Biochemist: The target is a type II toxin-antitoxin system HicB family antitoxin from Hymenobacter, possibly a single domain of it.

Target sequence: METLTTDKYGAITGIQVITQLLCDDSGQYVAYCPALELSSYGDTEAEAHYAFEETLAFFKQDVTQRGTLNQLLLALGWQQHSALTTITYNWS

Starting minibinder: NDEEEEENDSPEERAEKKRIMRRIFVNLRMELLQEVIDAGGRVDGEEVIGRRSREMARRAREEGVTSRRLIRRFQRYFRRIVAPLFQ

Structural biologist: All structures and effects on binding here are computed predictions, not measurements.

Biochemist: What does the binder mutation L33I do in the first round?

Structural biologist: It ranks worse, so leucine stays. On binder helix 2, L33 rests against target L72 and L76, while isoleucine reaches only L72. Binder Y77 gains a contact with target Q28, apparently without compensating. Isoleucine branches closer to the backbone, which may fit this hydrophobic patch less well.

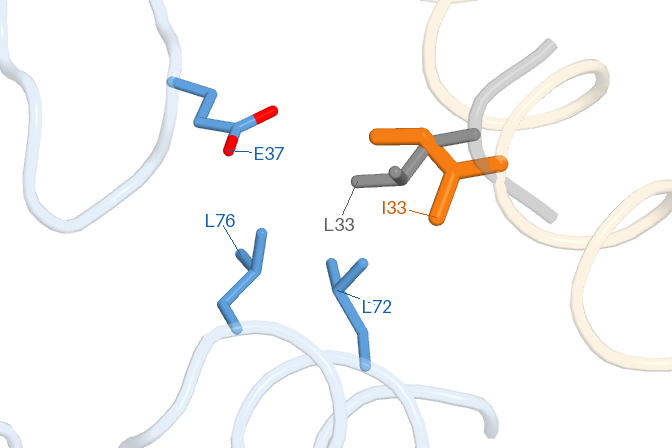
L33I beside target E37, L72 and L76, with the old side chain gray, the new one orange and target residues blue. Throughout, dashed lines are the polar contacts of just the one model drawn; the discussion ignores those that don't recur across predictions.

Biochemist: What about Q34M+P84R?

Structural biologist: The modelled interface improves, and both are carried forward. On helix 2, Q34's hydrogen bond to target Q71 gives way to methionine lying against T68 and Q71. On helix 4, P84 has no stable partner, while arginine grazes target Y32. Binder E31 also gains a salt bridge to target R66, and binder I37 reaches L72, though L33 loses L76. Broader packing may explain the gain, but neither mutation can be credited alone.

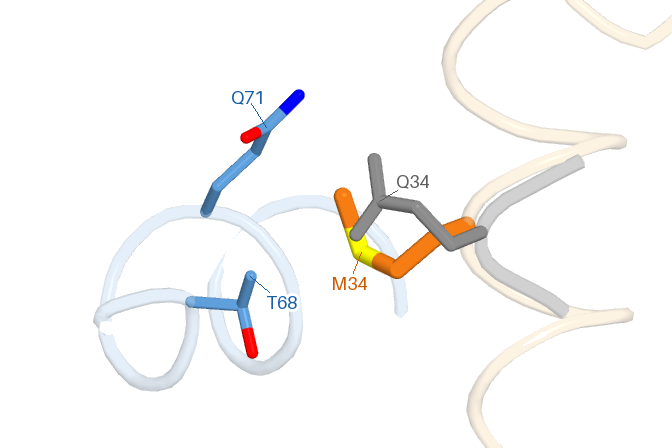
Q34M with target T68 and Q71.

Biochemist: How does Y77K+I81M compare with the best design so far?

Structural biologist: Predicted affinity falls sharply, and the pair is dropped. On helix 4, Y77 covers target V30 and Y41, but lysine keeps only Y41. I81 meets target S39, whereas methionine finds no lasting contact. Binder K18 and R29 also lose salt bridges to target D43 and E37. Two flexible side chains may cover the target's strands poorly.

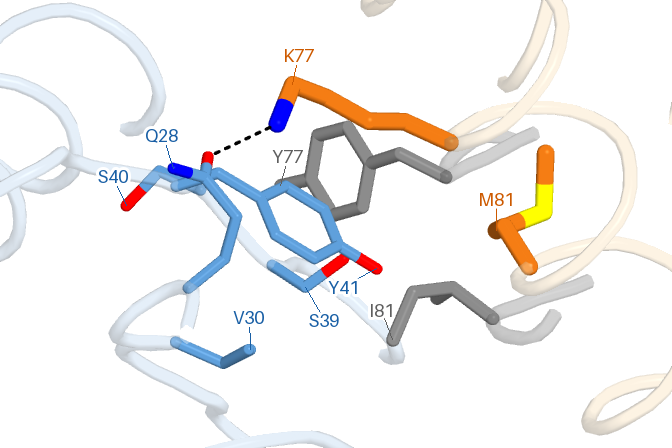
Y77K+I81M with target V30, S39, S40 and Y41.

Biochemist: And R22Q+I37A, both on helix 2?

Structural biologist: That ranks far worse and is set aside. R22 forms salt bridges with target E47 and E54 and leans on A51. Glutamine instead hydrogen-bonds to T55 and the S39 backbone, but cannot complement the acids' charge. Meanwhile, I37 contacts target L72 and A75, and alanine only brushes A75. Lost charge pairing and lost hydrophobic bulk could both contribute.

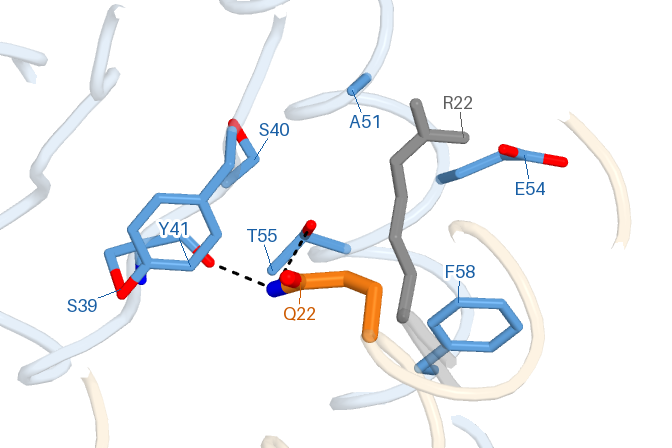
R22Q with target S39, S40, A51, E54, T55 and F58.

Biochemist: What happens with R73Y+R80V?

Structural biologist: Predicted affinity is about unchanged, and neither is kept. On helix 4, R73 has a salt bridge to target D43 and a hydrogen bond to Y41. Tyrosine stays against Y41 and hydrogen-bonds to target Q28. Valine gives up R80's salt bridge to target D24 with no replacement. Either these bridges add little, or the tyrosine offsets their loss.

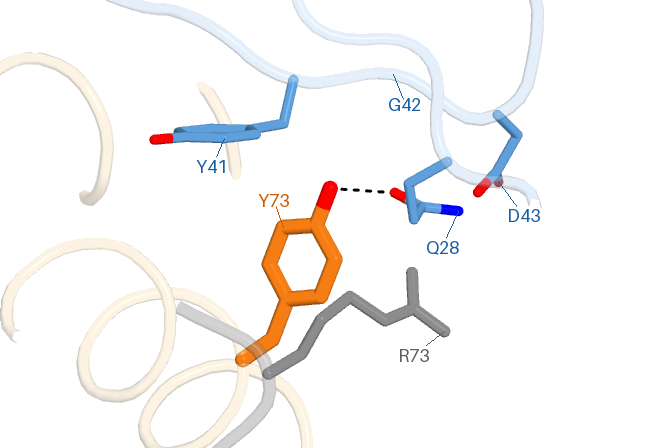
R73Y with target Q28, Y41 and D43.

Biochemist: How does N27K fare?

Structural biologist: It is predicted to impair binding, so asparagine stays. N27, on helix 2, hydrogen-bonds to target D62, while lysine makes only glancing contact. An opposite charge looks attractive beside aspartate, but the shorter amide probably places its donor better.

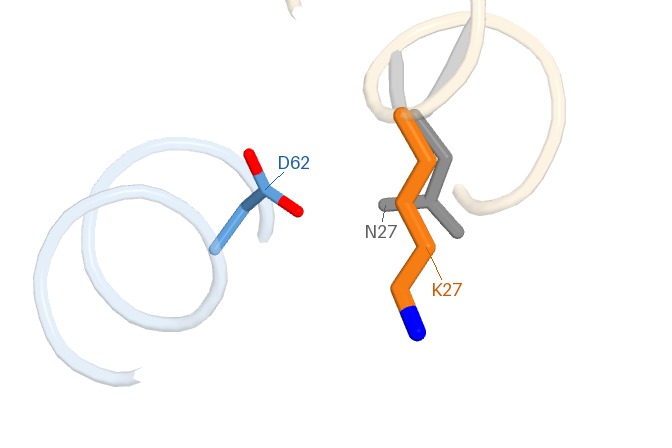
N27K with target D62.

Biochemist: What does M30F do?

Structural biologist: The modelled interface deteriorates greatly, and methionine is retained. M30, on helix 2, nestles against target F59 and D62. Phenylalanine keeps F59 and reaches L38 and L72, but leaves D62, and binder I37 loses its own contact with L72. The rigid ring may disturb packing that a flexible methionine accommodates.

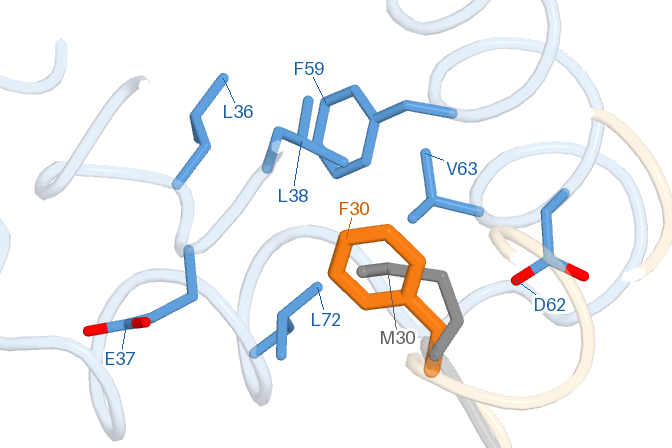
M30F with target L38, F59, D62 and L72.

Biochemist: And Y77H?

Structural biologist: Predicted affinity rises, and H77 joins the best design so far. Histidine preserves tyrosine's contacts with target V30 and Y41 and hydrogen-bonds to S39, a bond tyrosine makes in the starting design but lacks at this stage. Binder R22 also gains contact with target F58. The smaller ring seems to offer a flat surface together with a better placed polar group.

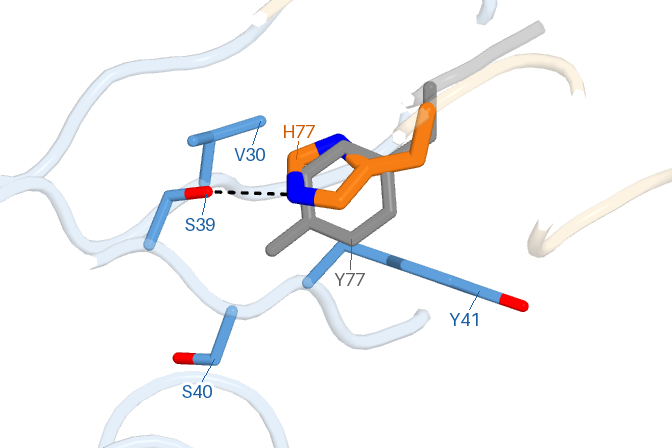
Y77H with target V30, S39, S40 and Y41.

Biochemist: What comes of R22M?

Structural biologist: It is predicted to impair binding severely, so arginine stays. Methionine lies against target S40 and F58, but the salt bridges to E47 and E54 vanish, as does binder K18's bridge to E47. This round isolates position 22, and it suggests that a long side chain is not enough: the acidic patch favors positive charge. That also fits the result with glutamine.

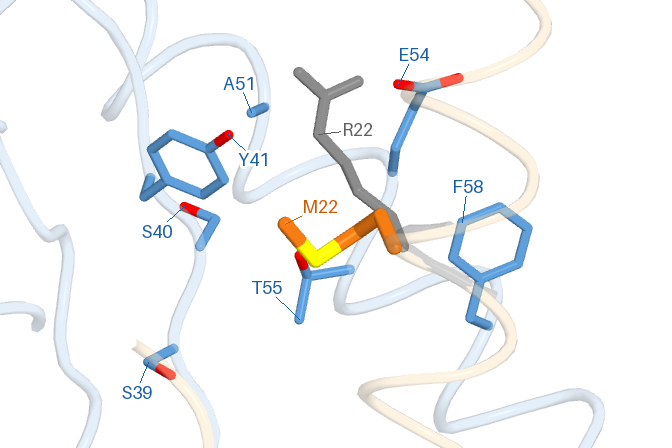
R22M with target S40, A51, E54 and F58.

Biochemist: How about R23F+F74V?

Structural biologist: The pair ranks far worse and is discarded. On helix 2, position 23 contacts target F58 with either side chain. On helix 4, F74 sits against target Y41, which valine scarcely reaches. Binder R22, V26 and N27 also lose contacts with target F58, F59 and D62, respectively. The new ring may unsettle helix 2, or the missing one may leave a gap. These effects cannot be separated.

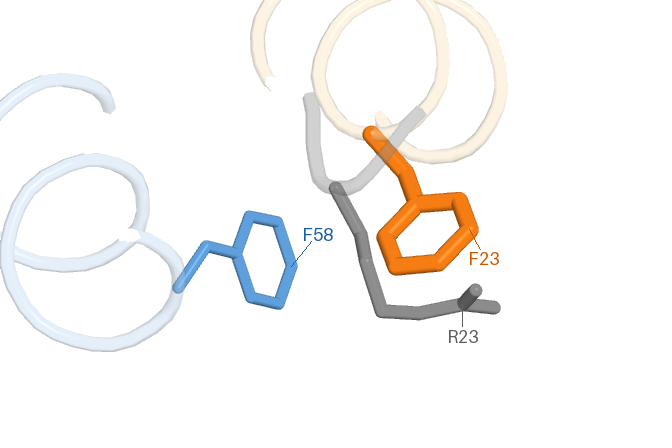
R23F with target F58.

Biochemist: What is the result for F74Y+I81V?

Structural biologist: The modelled interface deteriorates, so neither is adopted. Tyrosine maintains F74's contact with target Y41, but valine hardly reaches target S39, where I81 rests. Binder R22 also loses its bridge to target E47. Shortening position 81 is a plausible cause, although the added hydroxyl at 74 may matter too.

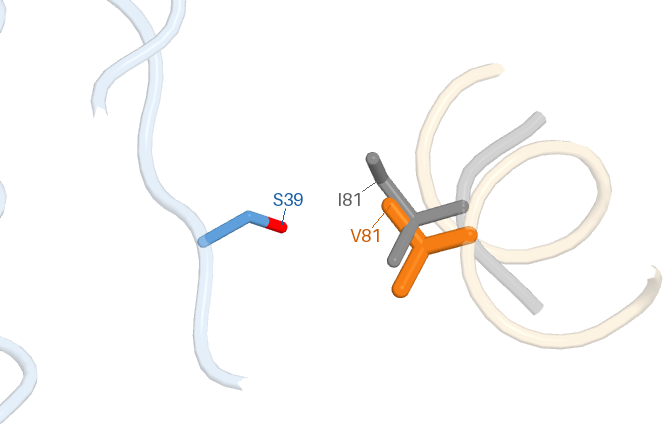
I81V with target S39.

Biochemist: And V36I+R73Q?

Structural biologist: It ranks about the same, and the best design so far stands. Position 36, on helix 2, has no persistent target contact either way. Glutamine at 73 loses the salt bridge to target D43 and only skims Y41. As with the tyrosine substitution, this suggests that arginine is dispensable here.

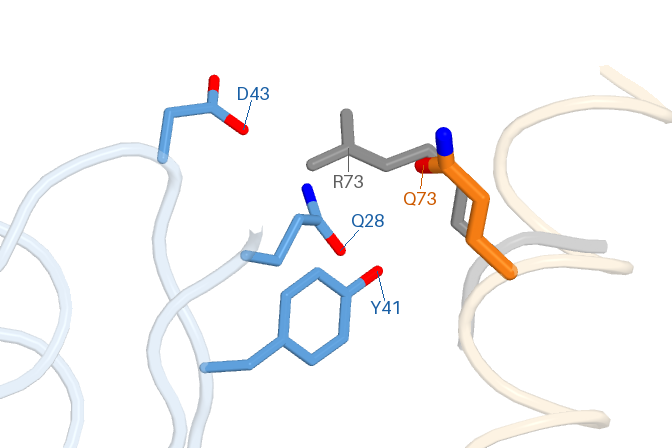
R73Q with target Q28, Y41 and D43.

Biochemist: What does E31D do?

Structural biologist: Predicted affinity holds roughly steady, and glutamate stays. On helix 2, E31 both lies along target R66 and forms a salt bridge with it. The shorter aspartate loses the packing but keeps the bridge, while binder N27's backbone gains a hydrogen bond to R66. Either acid appears to serve.

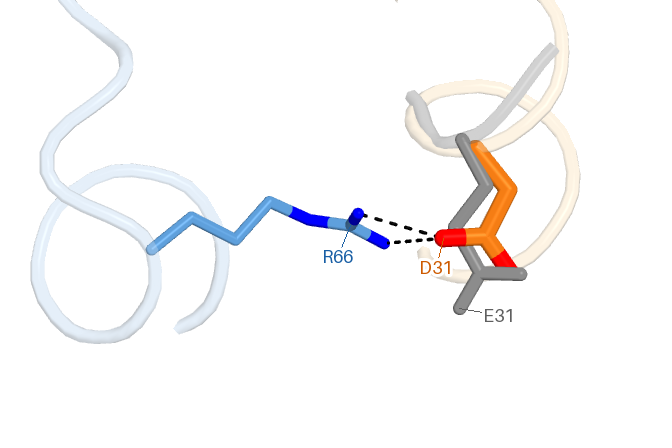
E31D with target R66.

Biochemist: How does R29L turn out?

Structural biologist: It is predicted to improve binding and is carried forward. R29, on helix 2, forms a salt bridge with target E37 and hydrogen-bonds to its backbone. Leucine only brushes E37 and L38, so its own contacts hardly explain the gain. On helix 4, however, R73 gains a hydrogen bond to target Q28, and H77 trades target V30 for packing against S39 and a hydrogen bond to the S40 backbone. Leucine may let that helix settle better against the strands.

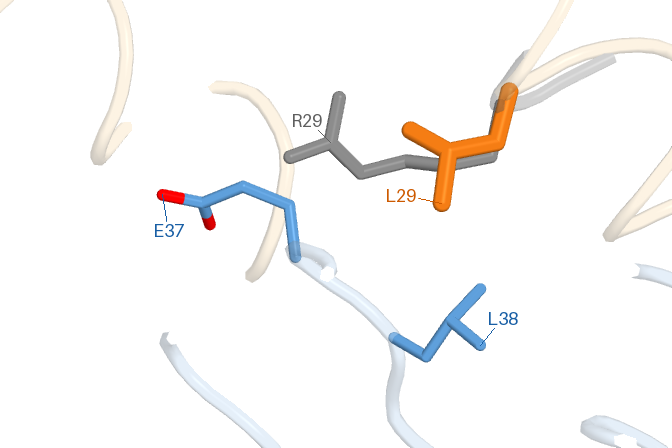
R29L with target E37 and L38.

Biochemist: What about L29A at the same position?

Structural biologist: Predicted affinity falls, so leucine remains. Alanine loses even the light contacts with target E37 and L38. Binder H77 gives up its packing and hydrogen bond with target S40, although binder K18 gains a bridge to target D43. Leucine's benefit thus seems to involve some nonpolar bulk, beyond simply removing arginine.

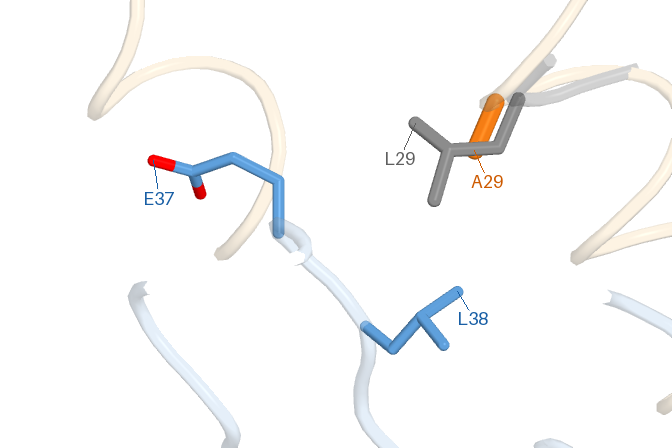
L29A with target E37 and L38.

Biochemist: And R23K?

Structural biologist: The modelled interface is essentially unchanged, and arginine is kept. Both side chains lie against target F58, probably through their aliphatic stems, so arginine's guanidinium group seems unnecessary here.

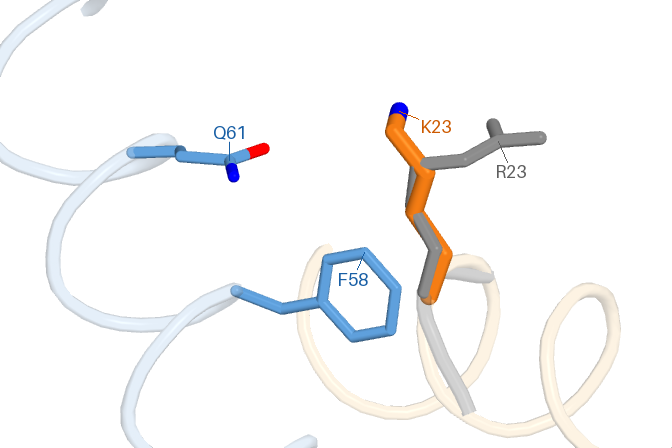
R23K with target F58 and Q61.

Biochemist: Which design is best overall?

Structural biologist: The one carrying R29L+Q34M+Y77H+P84R. It ranks far better than the start, and its interface is predicted with confidence.

Its sequence: NDEEEEENDSPEERAEKKRIMRRIFVNLLMELLMEVIDAGGRVDGEEVIGRRSREMARRAREEGVTSRRLIRRFQRHFRRIVARLFQ

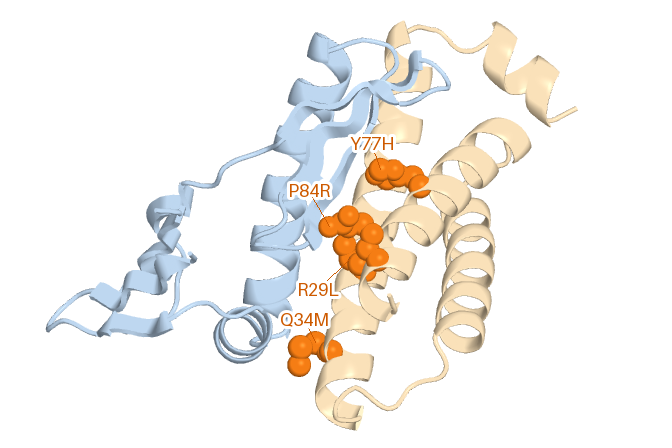
The final complex, with the target pale blue, the binder pale orange and the side chains changed by R29L+Q34M+Y77H+P84R as orange spheres.

Biochemist: So what does this target want from a binder?

Structural biologist: The predictions favor helix 2 running along the target's helices and helix 4 covering its strands.

On helix 2, they favor arginine at 22, facing the acidic patch around target E54, and a short hydrogen-bonding asparagine at 27 for target D62. Binder V26 and the flexible M30 meet target F59, while binder L33, M34 and I37 cover target T68, Q71, L72 and A75. Leucine ranks above arginine or alanine at 29. Either acid suits 31, and arginine or lysine suits 23.

On helix 4, they favor histidine at 77, combining ring contact on target Y41 with hydrogen bonds to S39 and S40. Binder F74 and I81 appear worth keeping, although the evidence for them, as for M34, I37 and R84, comes from paired mutations. The salt bridges from binder R73 and R80 seem replaceable.

The predictions argue against removing the charge at binder position 22, or placing lysine at 27, phenylalanine at 30 or isoleucine at 33. Pairs that shrink 37, 74 or 81, or put flexible chains at both 77 and 81, also rank worse. Each salt bridge needs judging in its own setting: giving up those at 22 comes with a large predicted loss, while exchanging the one at 29 for leucine improves the modelled interface.